User: An arginine on a strand of the target, the Verrucomicrobiota DNA transformation protein TfoX, meets both chains of this antibody Fv.

Target: MPKPNEFVSHLLDLLRPLGDVRARAMFGGWGFYHAEKMFALVAFETFFVKADEASRTEFESLGLEPFTYEASGGKRAVMAYFTVPSDALESSPMLCDWARKGIEAAARAADGKRKAKPATRKPRHSRI

Starting Fv: VH: EVQLVESGGGLVQPGGSLRLSCAASGFRSGGREMHWVRQAPGKGLEWVASIDSYDGKTYYADSVKGRFTISADTSKNTAYLQMNSLRAEDTAVYYCARTLTYGILAYWGQGTLVTVSS VL: DIQMTQSPSSLSASVGDRVTITCRASQSISNYLAWYQQKPGKAPKLLIYSASTLQSGVPSRFSGSRSGTDFTLTISSLQPEDFATYYCQQGLLYIVTFGQGTKVEIK

The predicted pose of the binder on its target:
């Protein structure tokens, strides 16, 4: 099992008040889980929090950046995971507040997938 | 509060060199993609170069490849454009810009003028 | 590379007019399209990103739309402060390209 680096350990320490936060190594970085749902990731020594349609504009209005990488043909591929304000990385209460947005987005995504049988009044939803 | 400030513009002879700086401040996270865009007098916008400061990848317009080098110092939130072998057609106002998402240049500096003339 | 063909190059309009500017991409760029406004002596200002999303602080008289590789910027009722040059920009590729610009002049 690879050990968390100093940055990942620092984040786990700040996130302790949330309870049940785990970091798992993944290709190119670390995934952060709460209640078995990935709500954040680390890549390039940078912490990114999951967003969705309900929360994306909040991140964008603050100038926070999505995780982006170069795909084939020189194209941008953009994931719905956003940076947090730099001062949040020094404050457990602030980081936890931002992490909760990711936990909520992950919960909304999981709830959207729990559709069993269609209800008679099933609403239409767009997926992220 | 968010600012991008270019500096280093001036008058230079053809074949000369100049180094531009772009200092970022007031952003809630570190700059990732920093871009240079230029505008010749009376002309449209021309993208010049960009750098992703996370992995150091750089991209250049064909018109400047081999002559210009973009770099970044993330500890100073500053990007640089080293311009060598300057030509008259490089005369322009040079803007730095930072992306928000999807390659969109949401934040712009005020520009710095580079004049290449004998 | 992706070429952005913008039309018209210029237009004359009066306050209150509906103004439409178009931009065509040489290939599919999905919704990776932005519109900028630039006034003389100033840096460009982002108006619209993701083809149709209005940037914060931009008046609602500005709107953007997409049909395939054709993109449209519309000003529903032109105001005196809207006389400027407008540019489209694709952001799909890391090598960014702009349209040549459209100058909107007072008639």
């Amino acid at each position: 099992m690879p050990k968390p680096n100093e940055f990942v350990s620092h984040l786990l320490d700040l996130l302790r008040p949330l309870g049940d936060v785990r970091a798992r190594a993944m290709f190119g970085g670390w995934g952060f889980y709460h209640a078995e749902k990935m709500f954040a990731l680390v890549a390039f020594e940078t912490f990114f929090v999951k967003a969705d349609e309900a929360s994306r504009t909040e991140f964008e209005s603050l100038g926070l950046e999505p995780f982006t990488y170069e795909a084939s043909g020189g194209k941008r591929a953009v994931m719905a995971y956003f940076t947090v304000p730099s001062d949040a990385l020094e404050s457990s209460p602030m980081l936890c507040d931002w992490a909760r947005k990711g936990i909520e987005a992950a919960a909304r995504a999981a709830d959207g997938k729990r559709k069993a049988k269609p209800a008679t009044r099933k609403p239409r939803h767009s997926r992220i | 509060e968010v600012q991008l400030v270019e500096s280093g513009g001036g008058l230079v002879q053809p074949g000369g060199s100049l180094r531009l700086s772009c200092a970022a401040s007031g952003f809630r996270s570190g700059g990732r993609e920093m871009h240079w865009v230029r505008q010749a007098p009376g002309k449209g916008l021309e993208w010049v170069a960009s750098i992703d400061s996370y992995d150091g990848k750089t991209y250049y317009a064909d018109s400047v490849k081999g002559r210009f080098t973009i770099s970044a110092d993330t500890s100073k939130n500053t990007a640089y454009l080293q311009m060598n072998s300057l030509r008259a057609e490089d005369t322009a106002v040079y803007y730095c810009a930072r992306t928000l998402t999807y390659g969109i240049l949401a934040y712009w500096g005020q520009g710095t003028l580079v004049t290449v003339s004998s | 590379d992706i070429q952005m063909t913008q039309s018209p190059s210029s237009l004359s309009a009066s306050v209150g007019d509906r103004v439409t500017i178009t931009c065509r991409a040489s290939q599919s760029i999905s919704n990776y399209l932005a519109w900028y406004q630039q006034k003389p002596g100033k840096a460009p200002k982002l108006l619209i990103y993701s083809a149709s999303t209005l940037q914060s602080g931009v008046p609602s008289r500005f709107s953007g739309s997409r049909s395939g590789t054709d993109f449209t910027l519309t000003i529903s009722s032109l105001q005196p402060e809207d006389f400027a040059t407008y540019y489209c920009q694709q952001g799909l590729l890391y090598i960014v390209t702009f349209g040549q610009g459209t100058k909107v002049e007072i008639k």

Advisor: That is target Arg76, numbering sequentially along each chain. All structures and binding effects here are computed predictions, not experimental measurements.

User: What does light-chain Tyr94 to Leu do?

Advisor: Predicted affinity is lower. Leucine keeps the backbone hydrogen bond to target Gly74 but loses the ring's packing against Tyr69 and Lys75, probably covering this surface less well. The starting design remains the running best.

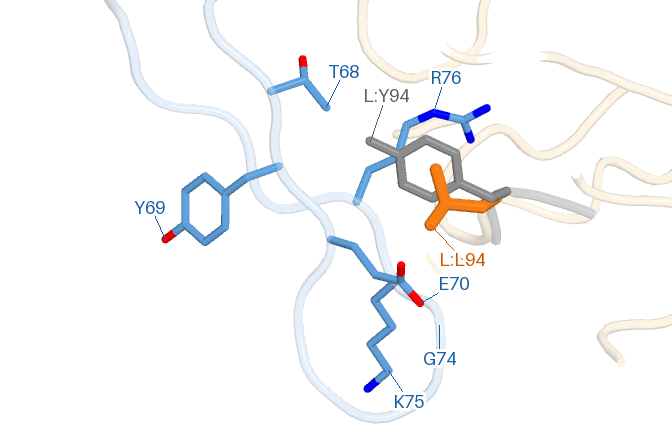
Light-chain Tyr94 to Leu near target Tyr69 and Lys75, with the old side chain gray, the new orange and target residues blue. In every panel, a dashed line is a polar contact in that particular model; some don't hold up in repeat predictions, and the text doesn't count them.

User: And heavy-chain Arg98 to Gln with heavy-chain Tyr102 to Leu?

Advisor: Predicted binding is greatly reduced. The arginine pairs with target Glu65, and the tyrosine rests against Val78. The variant cannot be placed reliably, so losing either contact is only a possible cause.

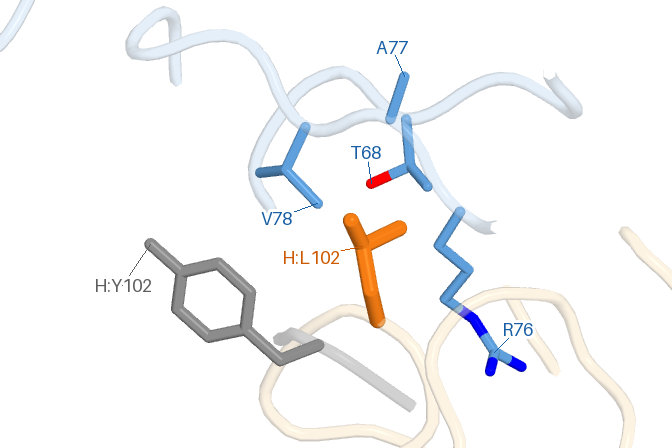
Heavy-chain Tyr102 to Leu, overlaid on the earlier pose near target Val78.

User: Heavy-chain Ser29 to Leu with heavy-chain Tyr54 to Trp?

Advisor: This variant is predicted to bind far more weakly. The serine only grazes the target, while the tyrosine lies against target Phe44, Thr46 and Phe48. Either larger side chain might crowd its surroundings, but the new arrangement is uncertain.

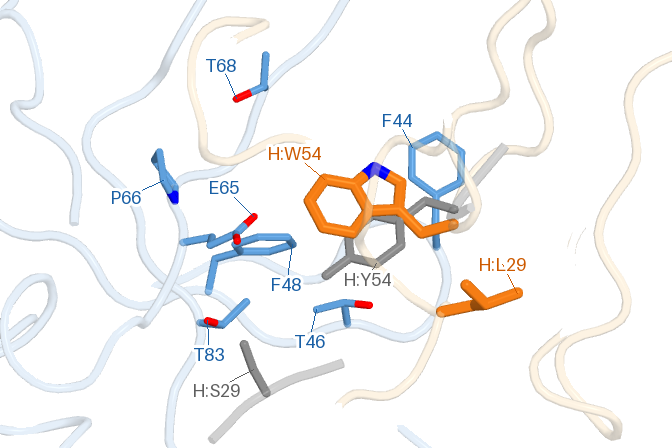
Heavy-chain Tyr54 to Trp and Ser29 to Leu, with target Phe44, Phe48 and Glu65.

User: What about heavy-chain Tyr59 to Val?

Advisor: Predicted affinity is much lower. Tyrosine packs against target Glu70 and hydrogen-bonds to it. No dependable structure emerges, but valine's short reach and missing hydroxyl plausibly explain the loss.

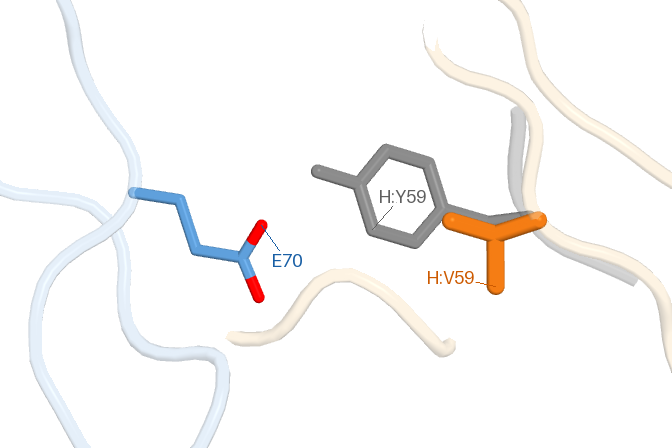
Heavy-chain Tyr59 to Val, overlaid on the earlier pose beside target Glu70.

User: Heavy-chain Leu100 to Lys with light-chain Leu92 to Val?

Advisor: Predicted binding is sharply reduced. The heavy-chain leucine contacts target Gly63; the light-chain one lies against target Lys75 and bonds backbone to backbone with Arg76. Added charge or altered branching could disturb these contacts, though the variant's position is unresolved.

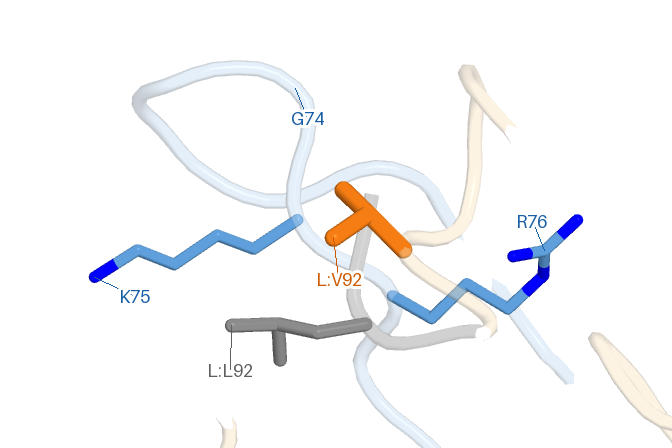
Light-chain Leu92 to Val, superimposed on the earlier pose near target Lys75 and Arg76.

User: Heavy-chain Gly30 to Ala with light-chain Leu92 to Phe?

Advisor: The pair gives lower predicted affinity. The glycine skims target Glu65 and Ser86, and a rigid ring may fit against target Lys75 less well than leucine. The new contacts are uncertain, and neither replacement is isolated.

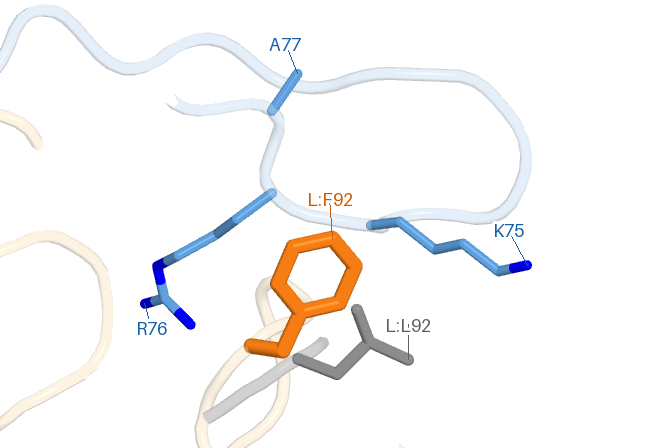
Light-chain Leu92 to Phe, overlaid on the earlier pose beside target Lys75 and Arg76.

User: Heavy-chain Tyr54 to Ser with light-chain Gly91 to Ser?

Advisor: Predicted binding is reduced. One replacement removes the ring facing target Phe44 and Phe48; the other may restrict a backbone that hydrogen-bonds to target Arg76. Without a trustworthy structure, both explanations are tentative.

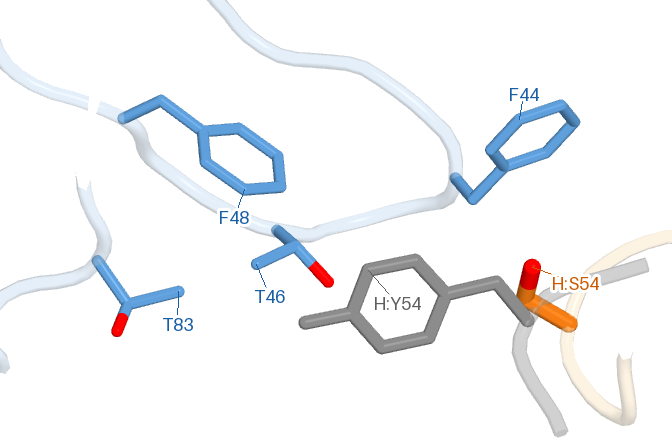
Heavy-chain Tyr54 to Ser near target Phe44, Thr46 and Phe48.

User: How about heavy-chain Tyr107 to Arg with light-chain Tyr49 to Asn?

Advisor: Predicted affinity is far lower. The heavy-chain tyrosine hardly reaches target Gly63, whereas the light-chain one, a framework residue, packs against and hydrogen-bonds to target Glu60. Asparagine may be too short for that, although the variant's geometry is unclear.

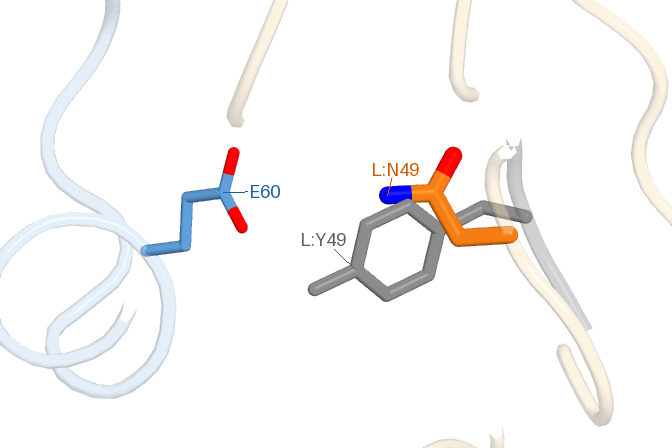
Light-chain Tyr49 to Asn, superimposed on the earlier pose beside target Glu60.

User: Heavy-chain Thr99 to Gln with light-chain Leu92 to Arg?

Advisor: The variant is predicted to bind much more weakly, so the starting design is still the running best. The threonine only brushes target Glu65. Replacing the leucine could put positive charge beside target Lys75 and Arg76, but no reliable model confirms repulsion.

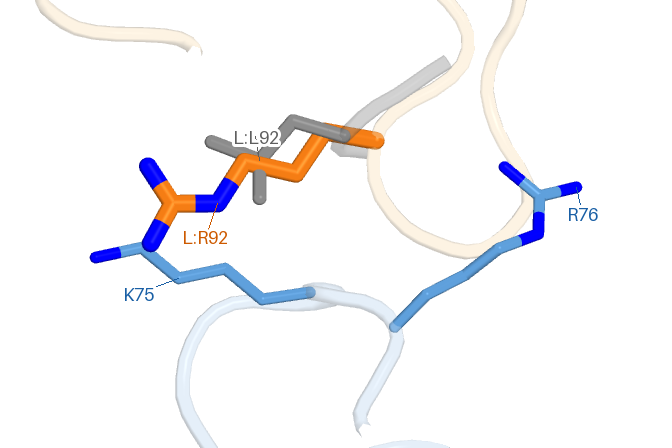
Light-chain Leu92 to Arg, overlaid on the earlier pose near target Lys75 and Arg76.

User: Heavy-chain Thr101 to Gly with light-chain Val96 to Asp?

Advisor: Predicted affinity is higher, and both replacements enter the running best. Aspartate forms a salt bridge with target Arg76, which valine scarcely reaches. Glycine gives up threonine's packing against target Pro66, but heavy-chain Tyr102 takes it over, and light-chain Tyr32 gains contact with target Val78. Charge pairing, repacking or both may contribute.

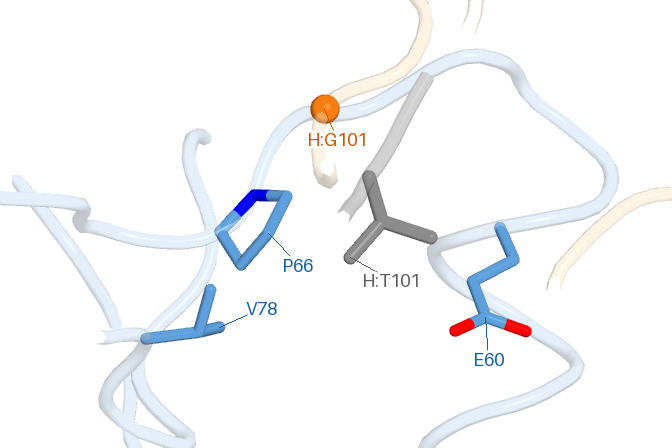
Heavy-chain Thr101 to Gly near target Glu60, Pro66 and Val78.

User: Heavy-chain Arg28 to Ile with light-chain Tyr94 to Lys?

Advisor: Against the new running best, predicted binding is reduced. Isoleucine keeps the backbone bonds to target Ser86 but trades Pro85 for Leu62 and Leu64. Lysine loses packing against target Glu70 and Lys75 and brings a probably unfavorable positive charge near Arg76. Light-chain Tyr49 also loses its hydrogen bond to target Glu60.

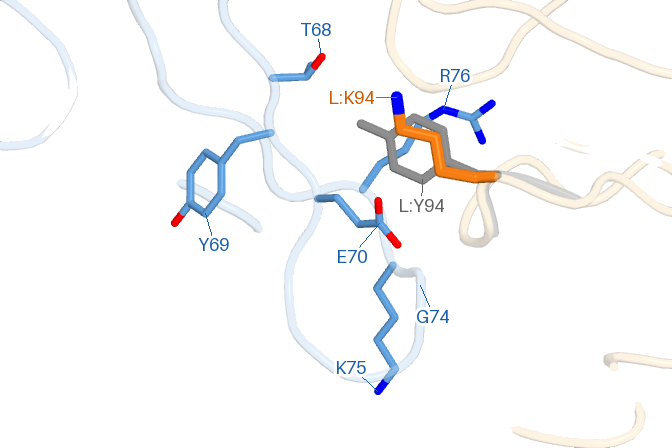
Light-chain Tyr94 to Lys among target Glu70, Lys75 and Arg76.

User: Heavy-chain Glu33 to Gln with light-chain Leu93 to Trp?

Advisor: Much lower affinity is predicted. Neutral glutamine cannot keep glutamate's salt bridge to target Arg76, and tryptophan may be too bulky where leucine meets target Lys75. How this variant would sit is uncertain.

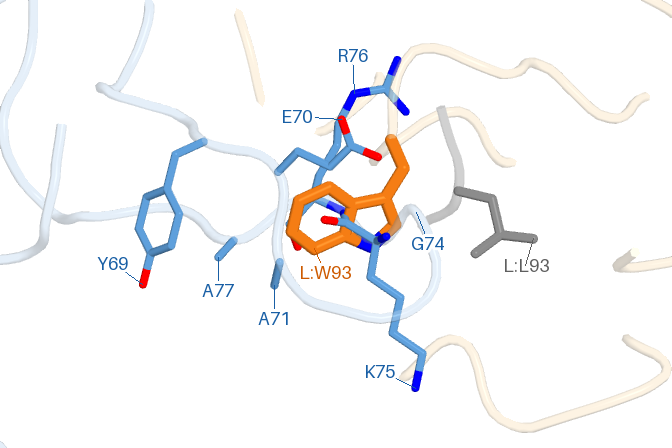
Light-chain Leu93 to Trp, overlaid on the earlier pose near target Lys75 and Arg76.

User: What does light-chain Tyr94 to Phe do?

Advisor: Predicted binding is greatly reduced. Tyrosine lies against target Glu70, Lys75 and Arg76, and phenylalanine lacks only its hydroxyl, yet yields no convincing placement. The hydrogen bond to target Gly74 uses the backbone, so these contacts do not explain the drop.

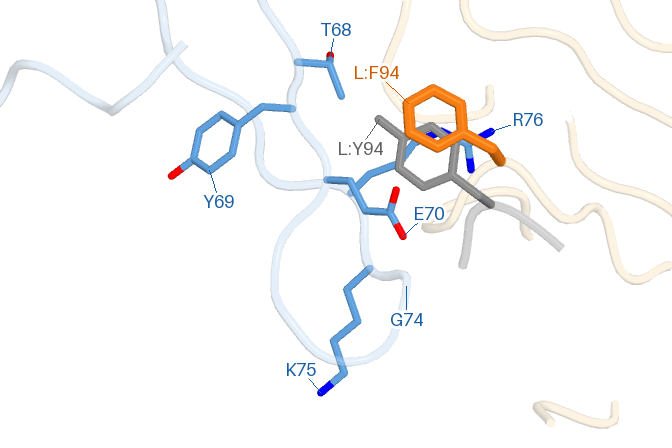
Light-chain Tyr94 to Phe, superimposed on the earlier pose near target Glu70 and Gly74.

User: Heavy-chain Leu100 to Met with light-chain Leu93 to Ser?

Advisor: This variant is predicted to bind more tightly and becomes the running best. Methionine, like the leucine by this stage, only grazes the target around Pro66. Serine keeps the backbone bond to target Arg76 but sheds packing against Lys75. Heavy-chain Arg28 and Tyr59 also lose packing against target Pro85 and Glu70, respectively, leaving the gain unexplained.

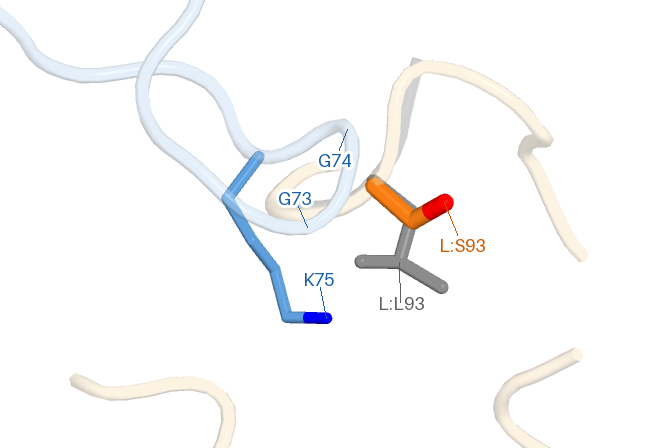
Light-chain Leu93 to Ser beside target Gly73, Gly74 and Lys75.

User: And heavy-chain Gly30 to Arg?

Advisor: Predicted binding is improved, and the replacement is carried forward. Where glycine merely skims the surface, arginine hydrogen-bonds to target Thr46, and heavy-chain Arg28 regains its packing against target Pro85. A long hydrogen-bond donor seems to suit this gap.

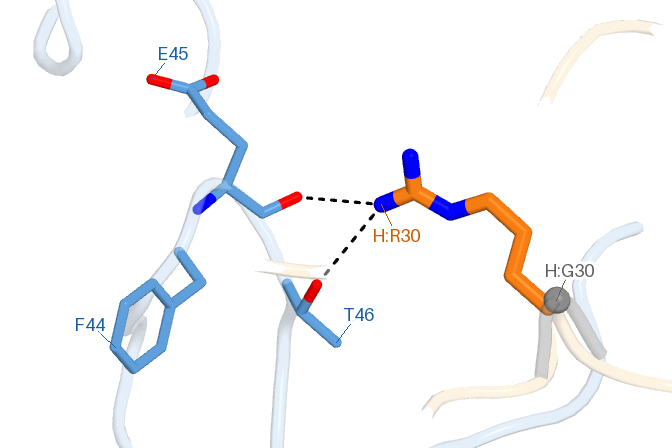
Heavy-chain Gly30 to Arg near target Phe44, Glu45 and Thr46.

User: Heavy-chain Asp52 to His with light-chain Tyr94 to Phe?

Advisor: Predicted affinity is far lower. Aspartate has no steady target contact, and histidine just brushes target Thr68. Phenylalanine keeps tyrosine's contacts and adds target Tyr69. Elsewhere, contacts with target Glu65 and Glu70 are gained, while some with Phe48 and Glu60 are lost. Phenylalanine's earlier result alone suggests it contributes.

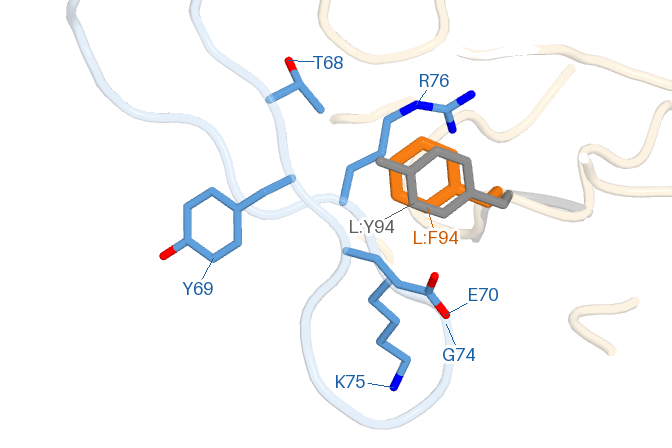
Light-chain Tyr94 to Phe among target Tyr69, Glu70 and Arg76.

User: Which design is best overall?

Advisor: The one combining heavy-chain Gly30 to Arg, Leu100 to Met and Thr101 to Gly with light-chain Leu93 to Ser and Val96 to Asp. Its interface is confidently modelled, and its predicted affinity is much higher than the starting design's.

Sequence: VH: EVQLVESGGGLVQPGGSLRLSCAASGFRSRGREMHWVRQAPGKGLEWVASIDSYDGKTYYADSVKGRFTISADTSKNTAYLQMNSLRAEDTAVYYCARTMGYGILAYWGQGTLVTVSS VL: DIQMTQSPSSLSASVGDRVTITCRASQSISNYLAWYQQKPGKAPKLLIYSASTLQSGVPSRFSGSRSGTDFTLTISSLQPEDFATYYCQQGLSYIDTFGQGTKVEIK

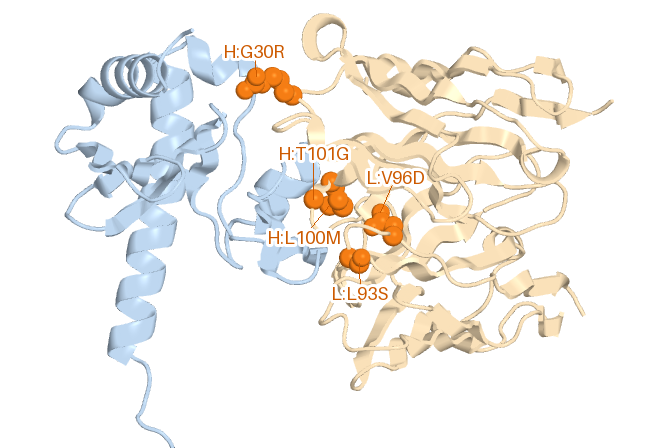
The final complex, with the target pale blue, the binder pale orange and changed side chains as orange spheres.

User: What does this target want from a binder?

Advisor: The predictions favor surrounding target Arg76 with acidic side chains, heavy-chain Glu33 and light-chain Asp96, plus backbone hydrogen bonds from light-chain Gly91, Leu92 and Ser93. Target Glu65 and Glu70 take positive partners, heavy-chain Arg98 and Lys57. Heavy-chain Arg30 supplies a long donor for target Thr46, while heavy-chain Arg28 holds target Pro85 and Ser86.

Tyrosines carry much of the rest: heavy-chain Tyr54 at the target's phenylalanine patch, heavy-chain Tyr59 and light-chain Tyr94 at target Glu70, and heavy-chain Tyr102 and light-chain Tyr49 at target Glu60.

The predictions argue against replacing light-chain Tyr94, even with phenylalanine, or shortening heavy-chain Tyr59. Less directly, since the evidence comes from paired replacements, they also disfavor removing salt bridges, exchanging the other interface tyrosines or light-chain Leu92, and placing positive charge beside target Arg76.